# Reshaping a minibinder against a DUF4258 domain-containing protein

A tryptophan stood out from one strand of the target, a DUF4258 domain-containing protein from Bacillaceae. The site around it offered a pair of strand tyrosines, a loop with accessible backbone, and a helix rich in glutamates. Facing it was a helical minibinder of 93 residues. Every structure and binding outcome here was computed, and none was measured.

Target sequence: MKCKNPKLCSKKHEKWKKNQRQFIPIGEREHELFLKYLEKKTAKLTIGKHSDKRQYQRLISTNDVNDIIKNGWVIERNFFPNDQSVSLVILGYTRTYRPIHVVCIVLNDDHWFVKTVYSPVSKEYKWANGYQDRICFCKDKEEDE

Starting binder sequence: SEEEVRLLLRKGRARARRIVGRASRAKISNEQVAALMQLAIQYLDKADEERKREGLSDEELERLIAKYLRIHEREVDRFLREFRREMRRRGIQ

This is the structural model for those sequences.
């Protein structure tokens, strides 16, 4: 599978890069604050159901998600005006060095909701720079969830 | 303090991302970039374990992290030289 519109995606990537230079530092501060709560064991991490996510591994435990959030970093921050929500994509690695993206909604300083967990390896063409940079913005029905 | 240790390790990871970021411009694969980053994480884990074992101060930990990241940077540079040499040998730009 490969990018369906390279010219459009290249243009979107340049805009994405410009925007994320501003947005990722905000997400890094949100992440650091959550880690303080997580370290003190007062953080709340709610994990959503993933029954429709057939293309990524269903065996990722809550402990794995916690480890990835702890050892990973923010690669993308998005704000969704319709519901006033902030999402962070955290890139981290399992103990077997597999890259994993954890998509979190920041509900409060001490409360995150895990929306989805997936391996970017399944969609190699969408990513560059070690799965840190989004380079394809084409919609797939399974990825729109 | 545990907060300062976490901050030092987070700064170390940020420096590692900058070191490896130079390699991503050489058009190496996602897997290769990820492997270079994984090595840096292993160095940082080693530094933290040594801190715990030896009872290192925050300043000693900071110096140890800097030492390991200098070693990692040299390894990244060597990897890139070998990658470029291999590309030339195969006739690939």
């Amino acid at each position: 599978m490969k990018c369906k519109n390279p010219k459009l995606c290249s243009k979107k990537h340049e805009k994405w890069k410009k925007n994320q230079r501003q947005f990722i530092p905000i997400g890094e501060r949100e992440h650091e604050l959550f880690l303080k709560y997580l370290e003190k064991k007062t953080a709340k991490l709610t994990i959503g159901k993933h029954s429709d996510k057939r293309q990524y591994q269903r065996l990722i435990s809550t402990n794995d998600v916690n480890d990835i959030i702890k050892n990973g970093w923010v690669i993308e921050r998005n704000f969704f005006p319709n519901d006033q929500s902030v999402s962070l994509v955290i890139l981290g690695y399992t103990r077997t060095y597999r890259p994993i993206h954890v998509v979190c909604i920041v509900l409060n300083d001490d409360h995150w909701f895990v929306k989805t967990v997936y391996s970017p390896v399944s969609k190699e063409y969408k990513w560059a720079n070690g799965y840190q940079d989004r380079i394809c913005f084409c919609k797939d029905k399974e990825e729109d969830e | 303090s545990e907060e300062e240790v976490r901050l030092l390790l987070r700064k170390g990871r940020a420096r590692a991302r900058r070191i490896v970021g130079r390699a991503s411009r050489a058009k190496i694969s996602n897997e290769q970039v990820a492997a270079l980053m994984q090595l840096a994480i292993q160095y940082l884990d080693k530094a933290d374990e040594e801190r715990k074992r030896e009872g290192l101060s925050d300043e000693e930990l900071e110096r140890l992290i800097a030492k390991y990241l200098r070693i990692h940077e040299r390894e990244v540079d060597r990897f890139l030289r070998e990658f470029r040499r291999e590309m030339r040998r195969r006739g690939i730009q």

On binder helix 1, E3, R6 and R10 formed salt bridges with the target's charged helix, while R17 rested on that tryptophan, W73. On binder helix 2, N30 met the target loop from W127 to Y131, and A34, M37, Q38, I41 and Q42 lay across target W73, Y93 and Y97. Each variant was built from, and compared with, the best design so far, called the parent.

## N30->F and M37->Q

Together, N30->F and M37->Q were predicted to diminish binding sharply. Binder N30 had hydrogen-bonded to target E124 and the backbone of W127, N129, G130 and Y131, bonds that a phenyl ring cannot make. Binder M37 had given target W73 a nonpolar partner. No reliable binding mode emerged, and either mutation could have been responsible.

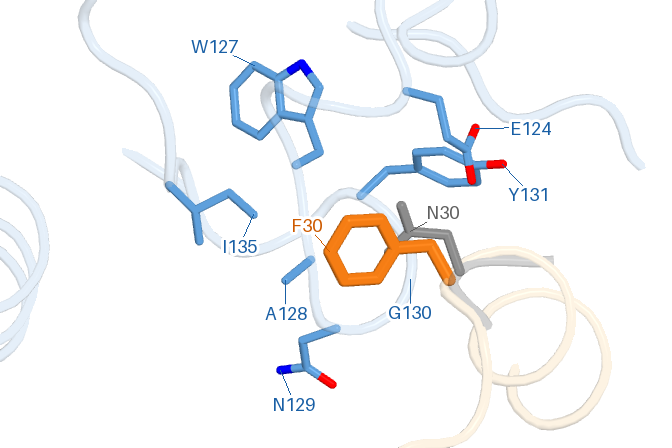
N30->F overlaid on the parent's pose, with the old side chain gray, the new one orange, and target residues including E124 and W127 to Y131 blue. Throughout, dashed lines are the polar contacts of just the one model drawn; the text counts only contacts that most of the models share.

## E2->Q and N30->E

The variant with E2->Q and N30->E was far inferior by the score. Binder E2, on helix 1, had no lasting contact with the target, so suspicion fell on position 30. Glutamate lacks asparagine's hydrogen-bond donor and would bring negative charge near target E124, although the complex was too uncertain to confirm this.

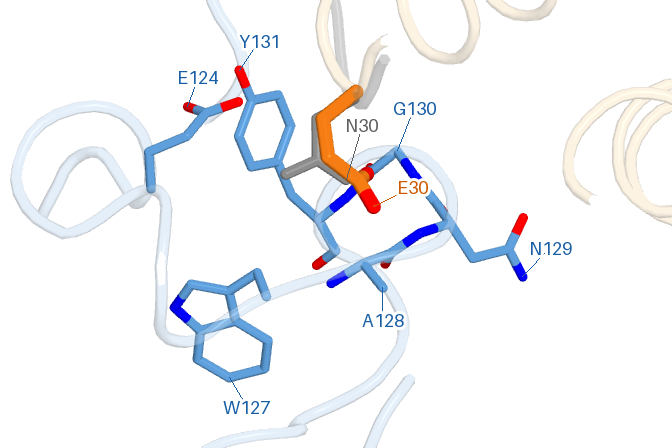
N30->E on the parent's pose, beside target E124 and the W127 to Y131 loop.

## R10->M and Q42->S

Pairing R10->M with Q42->S was expected to reduce affinity. Binder R10 had formed a salt bridge with target E32 and a hydrogen bond to the backbone of E28; methionine merely lay against E32. On helix 2, serine gave up glutamine's hydrogen bond and packing with target Y97. Binder N30 also lost part of its hold, so the cost had several possible sources.

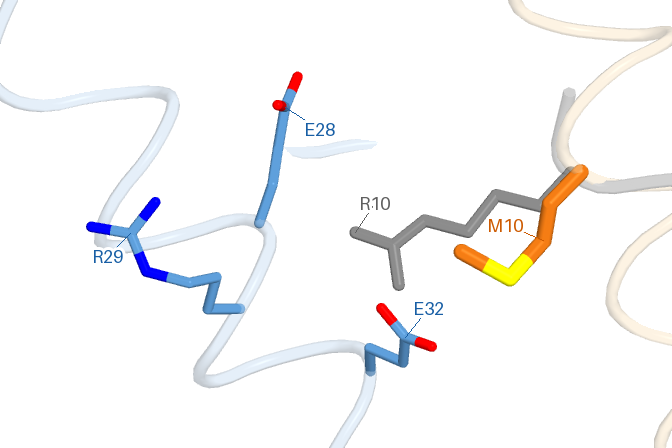
R10->M with target E28, R29 and E32.

## N30->Q

On its own, N30->Q was expected to hurt badly. The binder could no longer be placed on the target with confidence. Glutamine keeps the amide but extends it by one methylene, which suggested that the bonds to target E124 and the loop backbone depended on reach as well as chemistry.

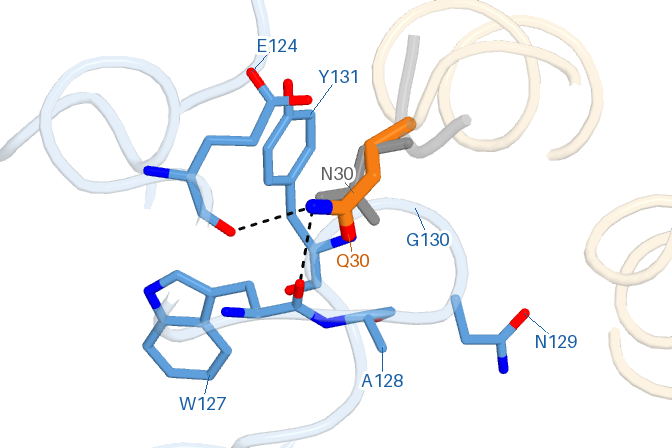
N30->Q among target E124 and residues W127 to Y131.

## R10->S

A large drop in affinity was predicted for R10->S. Serine only grazed target E32, losing both that salt bridge and the hydrogen bond to the E28 backbone. Binder A34 also shifted from target Y93 to Y131. The milder result for the methionine variant hinted that a long side chain was useful here even without charge.

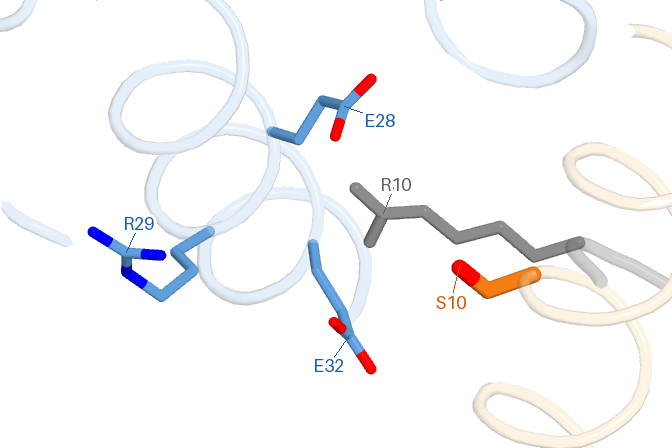
R10->S opposite target E28, R29 and E32.

## Q42->Y

Q42->Y was level with the parent by the score and was not kept. The new ring hardly reached target Y97, to which glutamine had hydrogen-bonded. Meanwhile, binder A34 gained contact with target Y131, and binder M37 with target Y93. Either those gains compensated or the original bond contributed little.

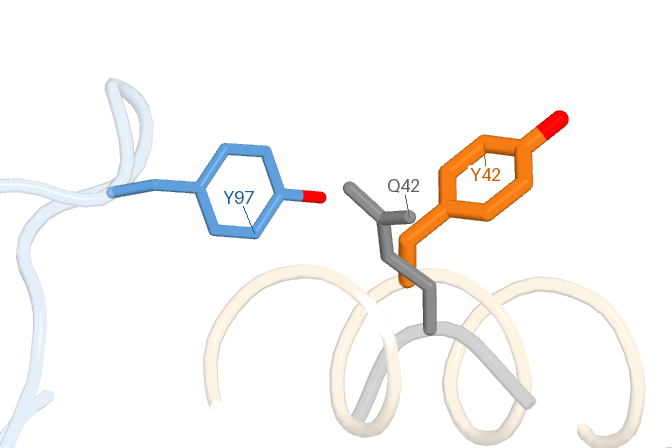
Q42->Y next to target Y97.

## R6->Y, N30->F and A34->F

Three aromatic mutations, R6->Y, N30->F and A34->F, were predicted to diminish binding greatly. They removed the charge that paired binder R6 with target E32 and E39, took away the amide at the loop, and added bulk where alanine had fitted against target Y93. Without a dependable structure, their effects could not be separated.

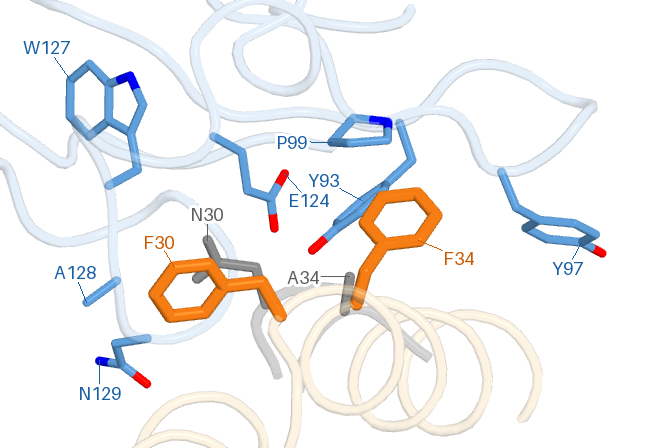
N30->F and A34->F superimposed on the parent's pose, near target Y93, Y97, P99 and E124.

## N30->Y

The single mutation N30->Y proved far inferior by the score, and the binder's placement became uncertain. Tyrosine can form hydrogen bonds, but its hydroxyl sits beyond a large ring. It probably could not reproduce the compact network between asparagine and the target loop.

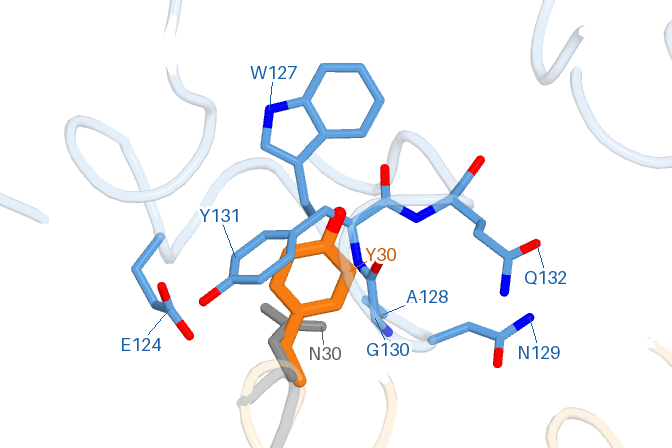
N30->Y laid onto the parent's pose, with target E124 and W127 to Q132.

## R17->W

R17->W was expected to reduce affinity severely. Binder R17 had done two jobs, lying against target W73 and forming a salt bridge with target E28. The variant had no convincing bound arrangement. A rigid, uncharged indole may have been too bulky for a space that suited a flexible basic chain.

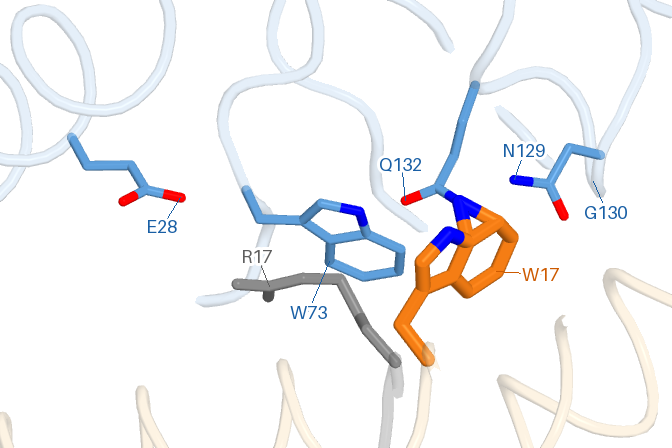
R17->W near target E28, W73, N129, G130 and Q132.

## R13->S

Predicted binding fell steeply with R13->S. Binder R13, on helix 1, had only brushed target K70 and N71, yet without it no trustworthy complex emerged. Those light contacts did not explain the size of the loss.

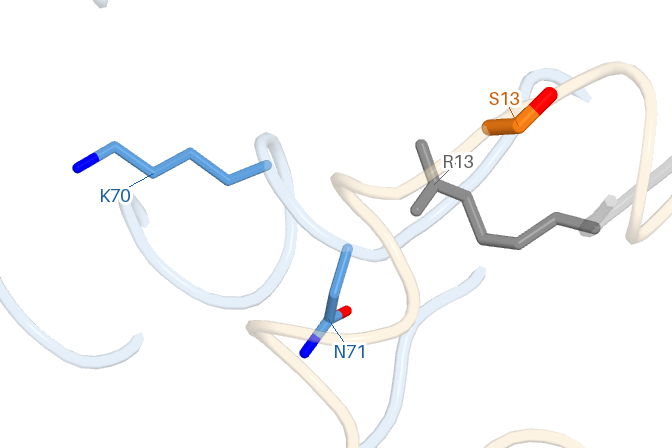
R13->S placed on the parent's pose, beside target K70 and N71.

## E3->Y and R17->K

E3->Y with R17->K left expected affinity about unchanged, and the parent stayed. Binder Y3 traded a salt bridge with target K36 for packing against it. Binder K17 preserved both the salt bridge to target E28 and the contact with W73, consistent with lysine being a reasonable stand-in for arginine there.

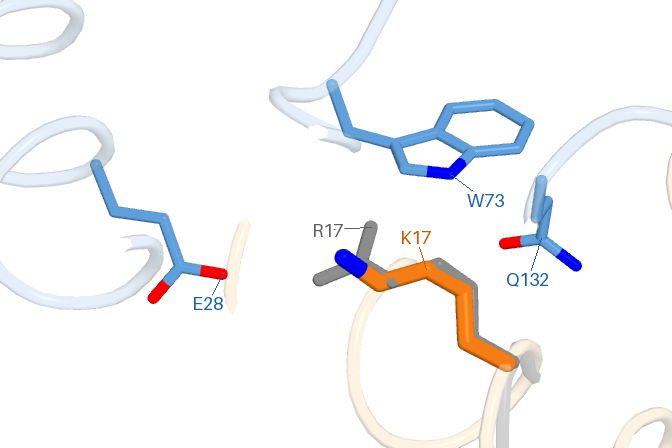
R17->K with target E28, W73 and Q132.

## I41->L

I41->L was predicted to boost binding strongly, and this variant became the parent. Isoleucine on helix 2 had touched target Y93, whereas leucine reached both Y93 and Y97. Leucine branches farther from the backbone and generally suits helices better, which may have helped it settle against the two rings.

The surroundings adjusted too. Binder R13 and D45 gained hydrogen bonds to target N71 and Y97, respectively, and binder M37 reached target Y93. Binder R17 lost its salt bridge, while Q38 lost its contact with target Y93 and its bond to the Y97 backbone.

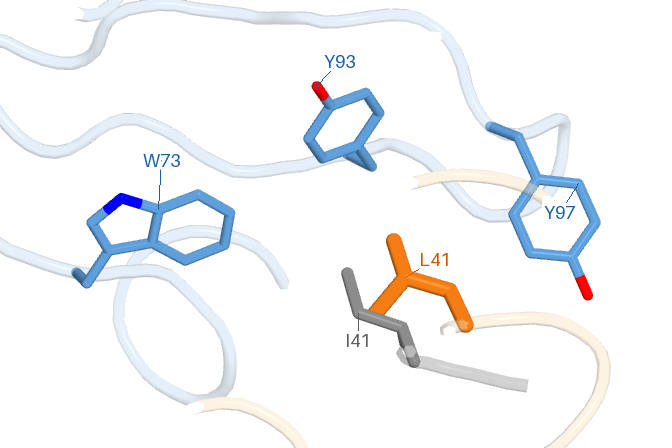
I41->L against target W73, Y93 and Y97.

## N30->T, M37->W and Q42->I

Against the new parent, the combination of N30->T, M37->W and Q42->I was far inferior by the score. Its binding mode was unresolved. Threonine removed the amide at the target loop, tryptophan may have crowded target W73 and Y93, and isoleucine replaced a neighbor of target Y97. Earlier variants made position 30 a likely cause, though not necessarily the only one.

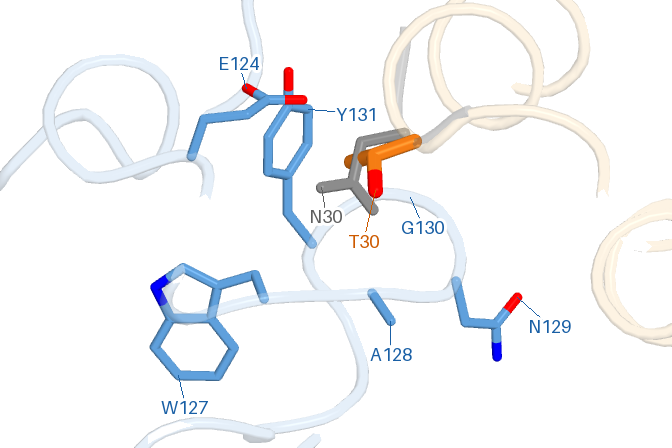
N30->T overlaid on the parent's pose, facing target E124 and W127 to Y131.

## N30->T, A34->G and L41->I

N30->T, A34->G and L41->I were together expected to hurt greatly. No clear docking position was found. Besides losing the asparagine, the binder acquired a glycine that could loosen helix 2, and position 41 reverted to the residue that had reached only one target tyrosine. All three were plausible liabilities.

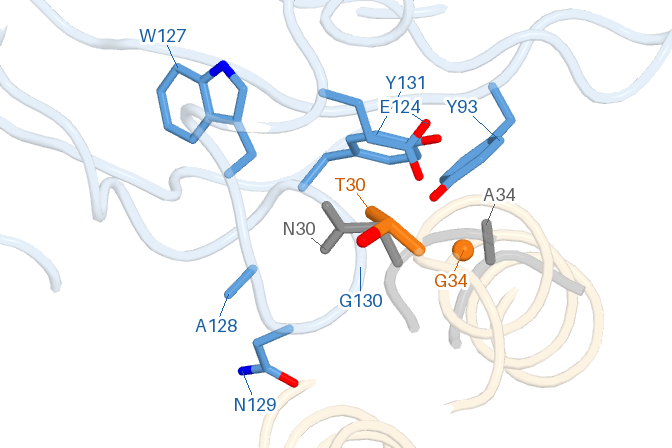
N30->T and A34->G with target Y93, E124 and W127 to Y131.

## R17->P and L41->R

Much weaker binding was predicted for R17->P with L41->R. Binder P17 still touched target W73, but proline tends to disrupt a helix. Binder R41 only skimmed target N71 and Y93, where leucine had nestled against Y93 and Y97, and binder M37 lost its contact with Y93. Helix strain and poorer nonpolar packing may both have contributed.

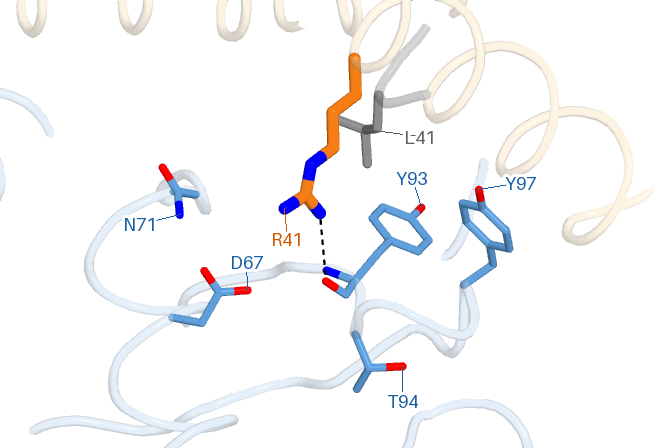
L41->R near target D67, N71, Y93, T94 and Y97.

## Q38->A and L41->M

Q38->A with L41->M was expected to enhance affinity, and both mutations were carried forward. Binder M41 kept both target tyrosines and also reached N71, while A38 largely withdrew from target Y97. Binder D45 added packing against Y97, although binder R13 lost its hydrogen bond to N71. Flexible methionine may have used room freed by alanine, but neither mutation was tested alone.

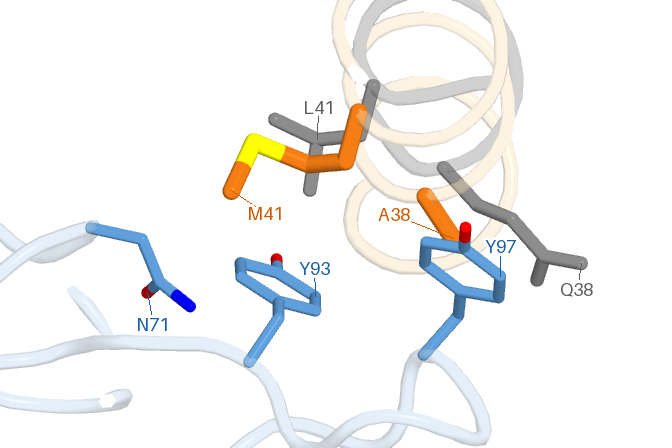
L41->M and Q38->A facing target N71, Y93 and Y97.

## R10->K, V33->I and A34->S

The variant carrying R10->K, V33->I and A34->S was superior by the score and became the parent. Binder K10 held the salt bridge with target E32 but let go of target L35, which binder R6 picked up. Binder I33 lay against target N129 and G130, as valine had.

Binder S34 kept alanine's contact with target Y131 and added a hydrogen bond to target Y93, against which binder A38 now also packed. A new bond for so little bulk was an attractive explanation, but the credit belonged to the three mutations jointly.

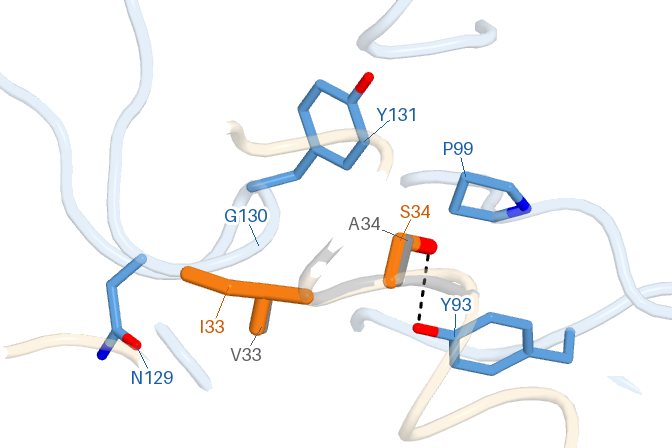
A34->S and V33->I with target Y93, P99 and N129 to Y131.

## I33->T

I33->T made little difference to predicted binding and was not adopted. Threonine retained contact with target G130 but lost N129, which gained a hydrogen bond from binder S24. This edge of the target loop apparently accepted a smaller, polar neighbor.

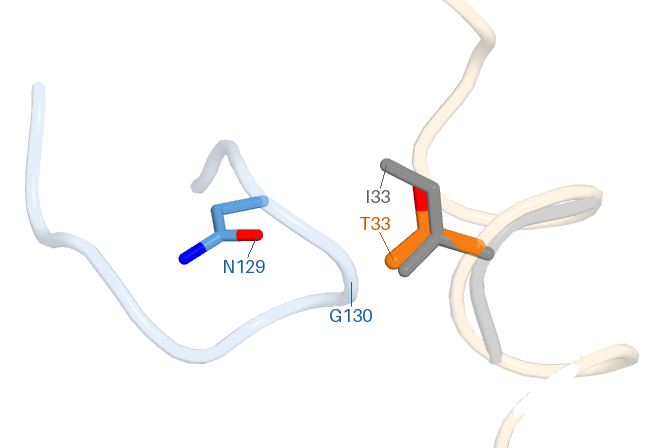
I33->T beside target N129 and G130.

## R17->K and S24->V

By the score, R17->K with S24->V was comparable to the parent, which was retained. Binder K17 still rested on target W73, and V24 touched target N129 as serine had. Elsewhere, binder E2 met target E39, while binder E3 approached the like-charged target E32. The preserved packing at both mutated positions fitted the neutral outcome.

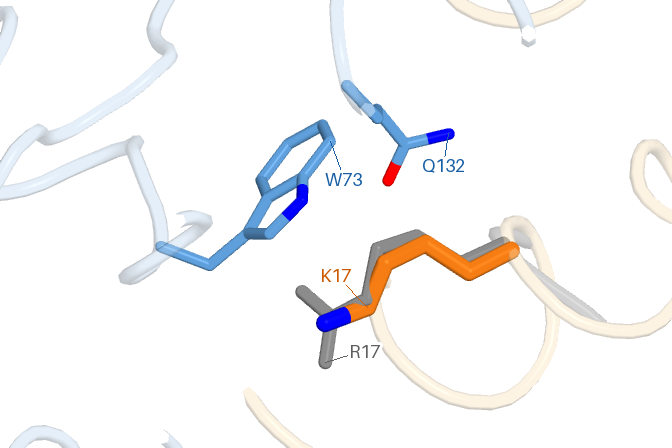
R17->K alongside target W73 and Q132.

## What this target wants from a binder

The best design combined R10->K, V33->I, A34->S, Q38->A and I41->M, the last by way of leucine. It was far superior to the start by the score, and its interface was predicted with confidence.

Final binder sequence: SEEEVRLLLKKGRARARRIVGRASRAKISNEQISALMALAMQYLDKADEERKREGLSDEELERLIAKYLRIHEREVDRFLREFRREMRRRGIQ

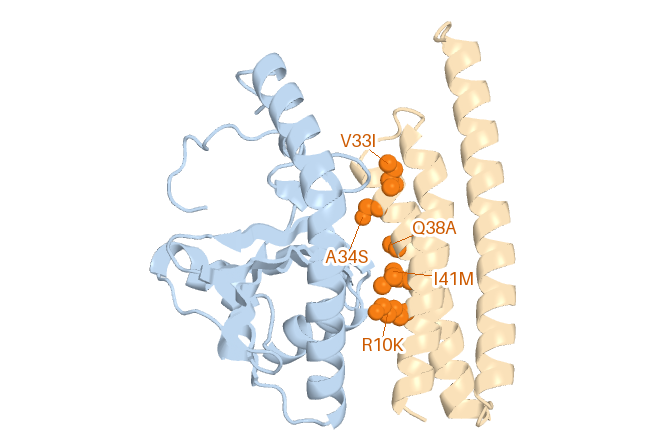
The whole final complex, with the target pale blue, the binder pale orange, and side chains that differ from the start as orange spheres.

The predictions most consistently favored asparagine at binder position 30, bonded to target E124 and the loop backbone. Every variant that replaced it fared far worse, even with glutamine. At binder position 41, they favored leucine or methionine spanning target Y93 and Y97. In the best design, binder M37 bridged target W73 and Y93, small S34 and A38 sat against Y93, and binder D45 hydrogen-bonded to Y97.

On binder helix 1, the predictions favored long, basic side chains: R6 and either arginine or lysine at position 10 toward the target's glutamates, R13 near target N71, and arginine or lysine at position 17 over target W73. Binder positions 3, 24, 33 and 42 tolerated some change. The predictions argued against serine at 10 or 13 and tryptophan at 17. Proline at 17, glycine at 34, large rings at 34 or 37, and arginine at 41 also looked unfavorable, though they appeared only in combination with other mutations.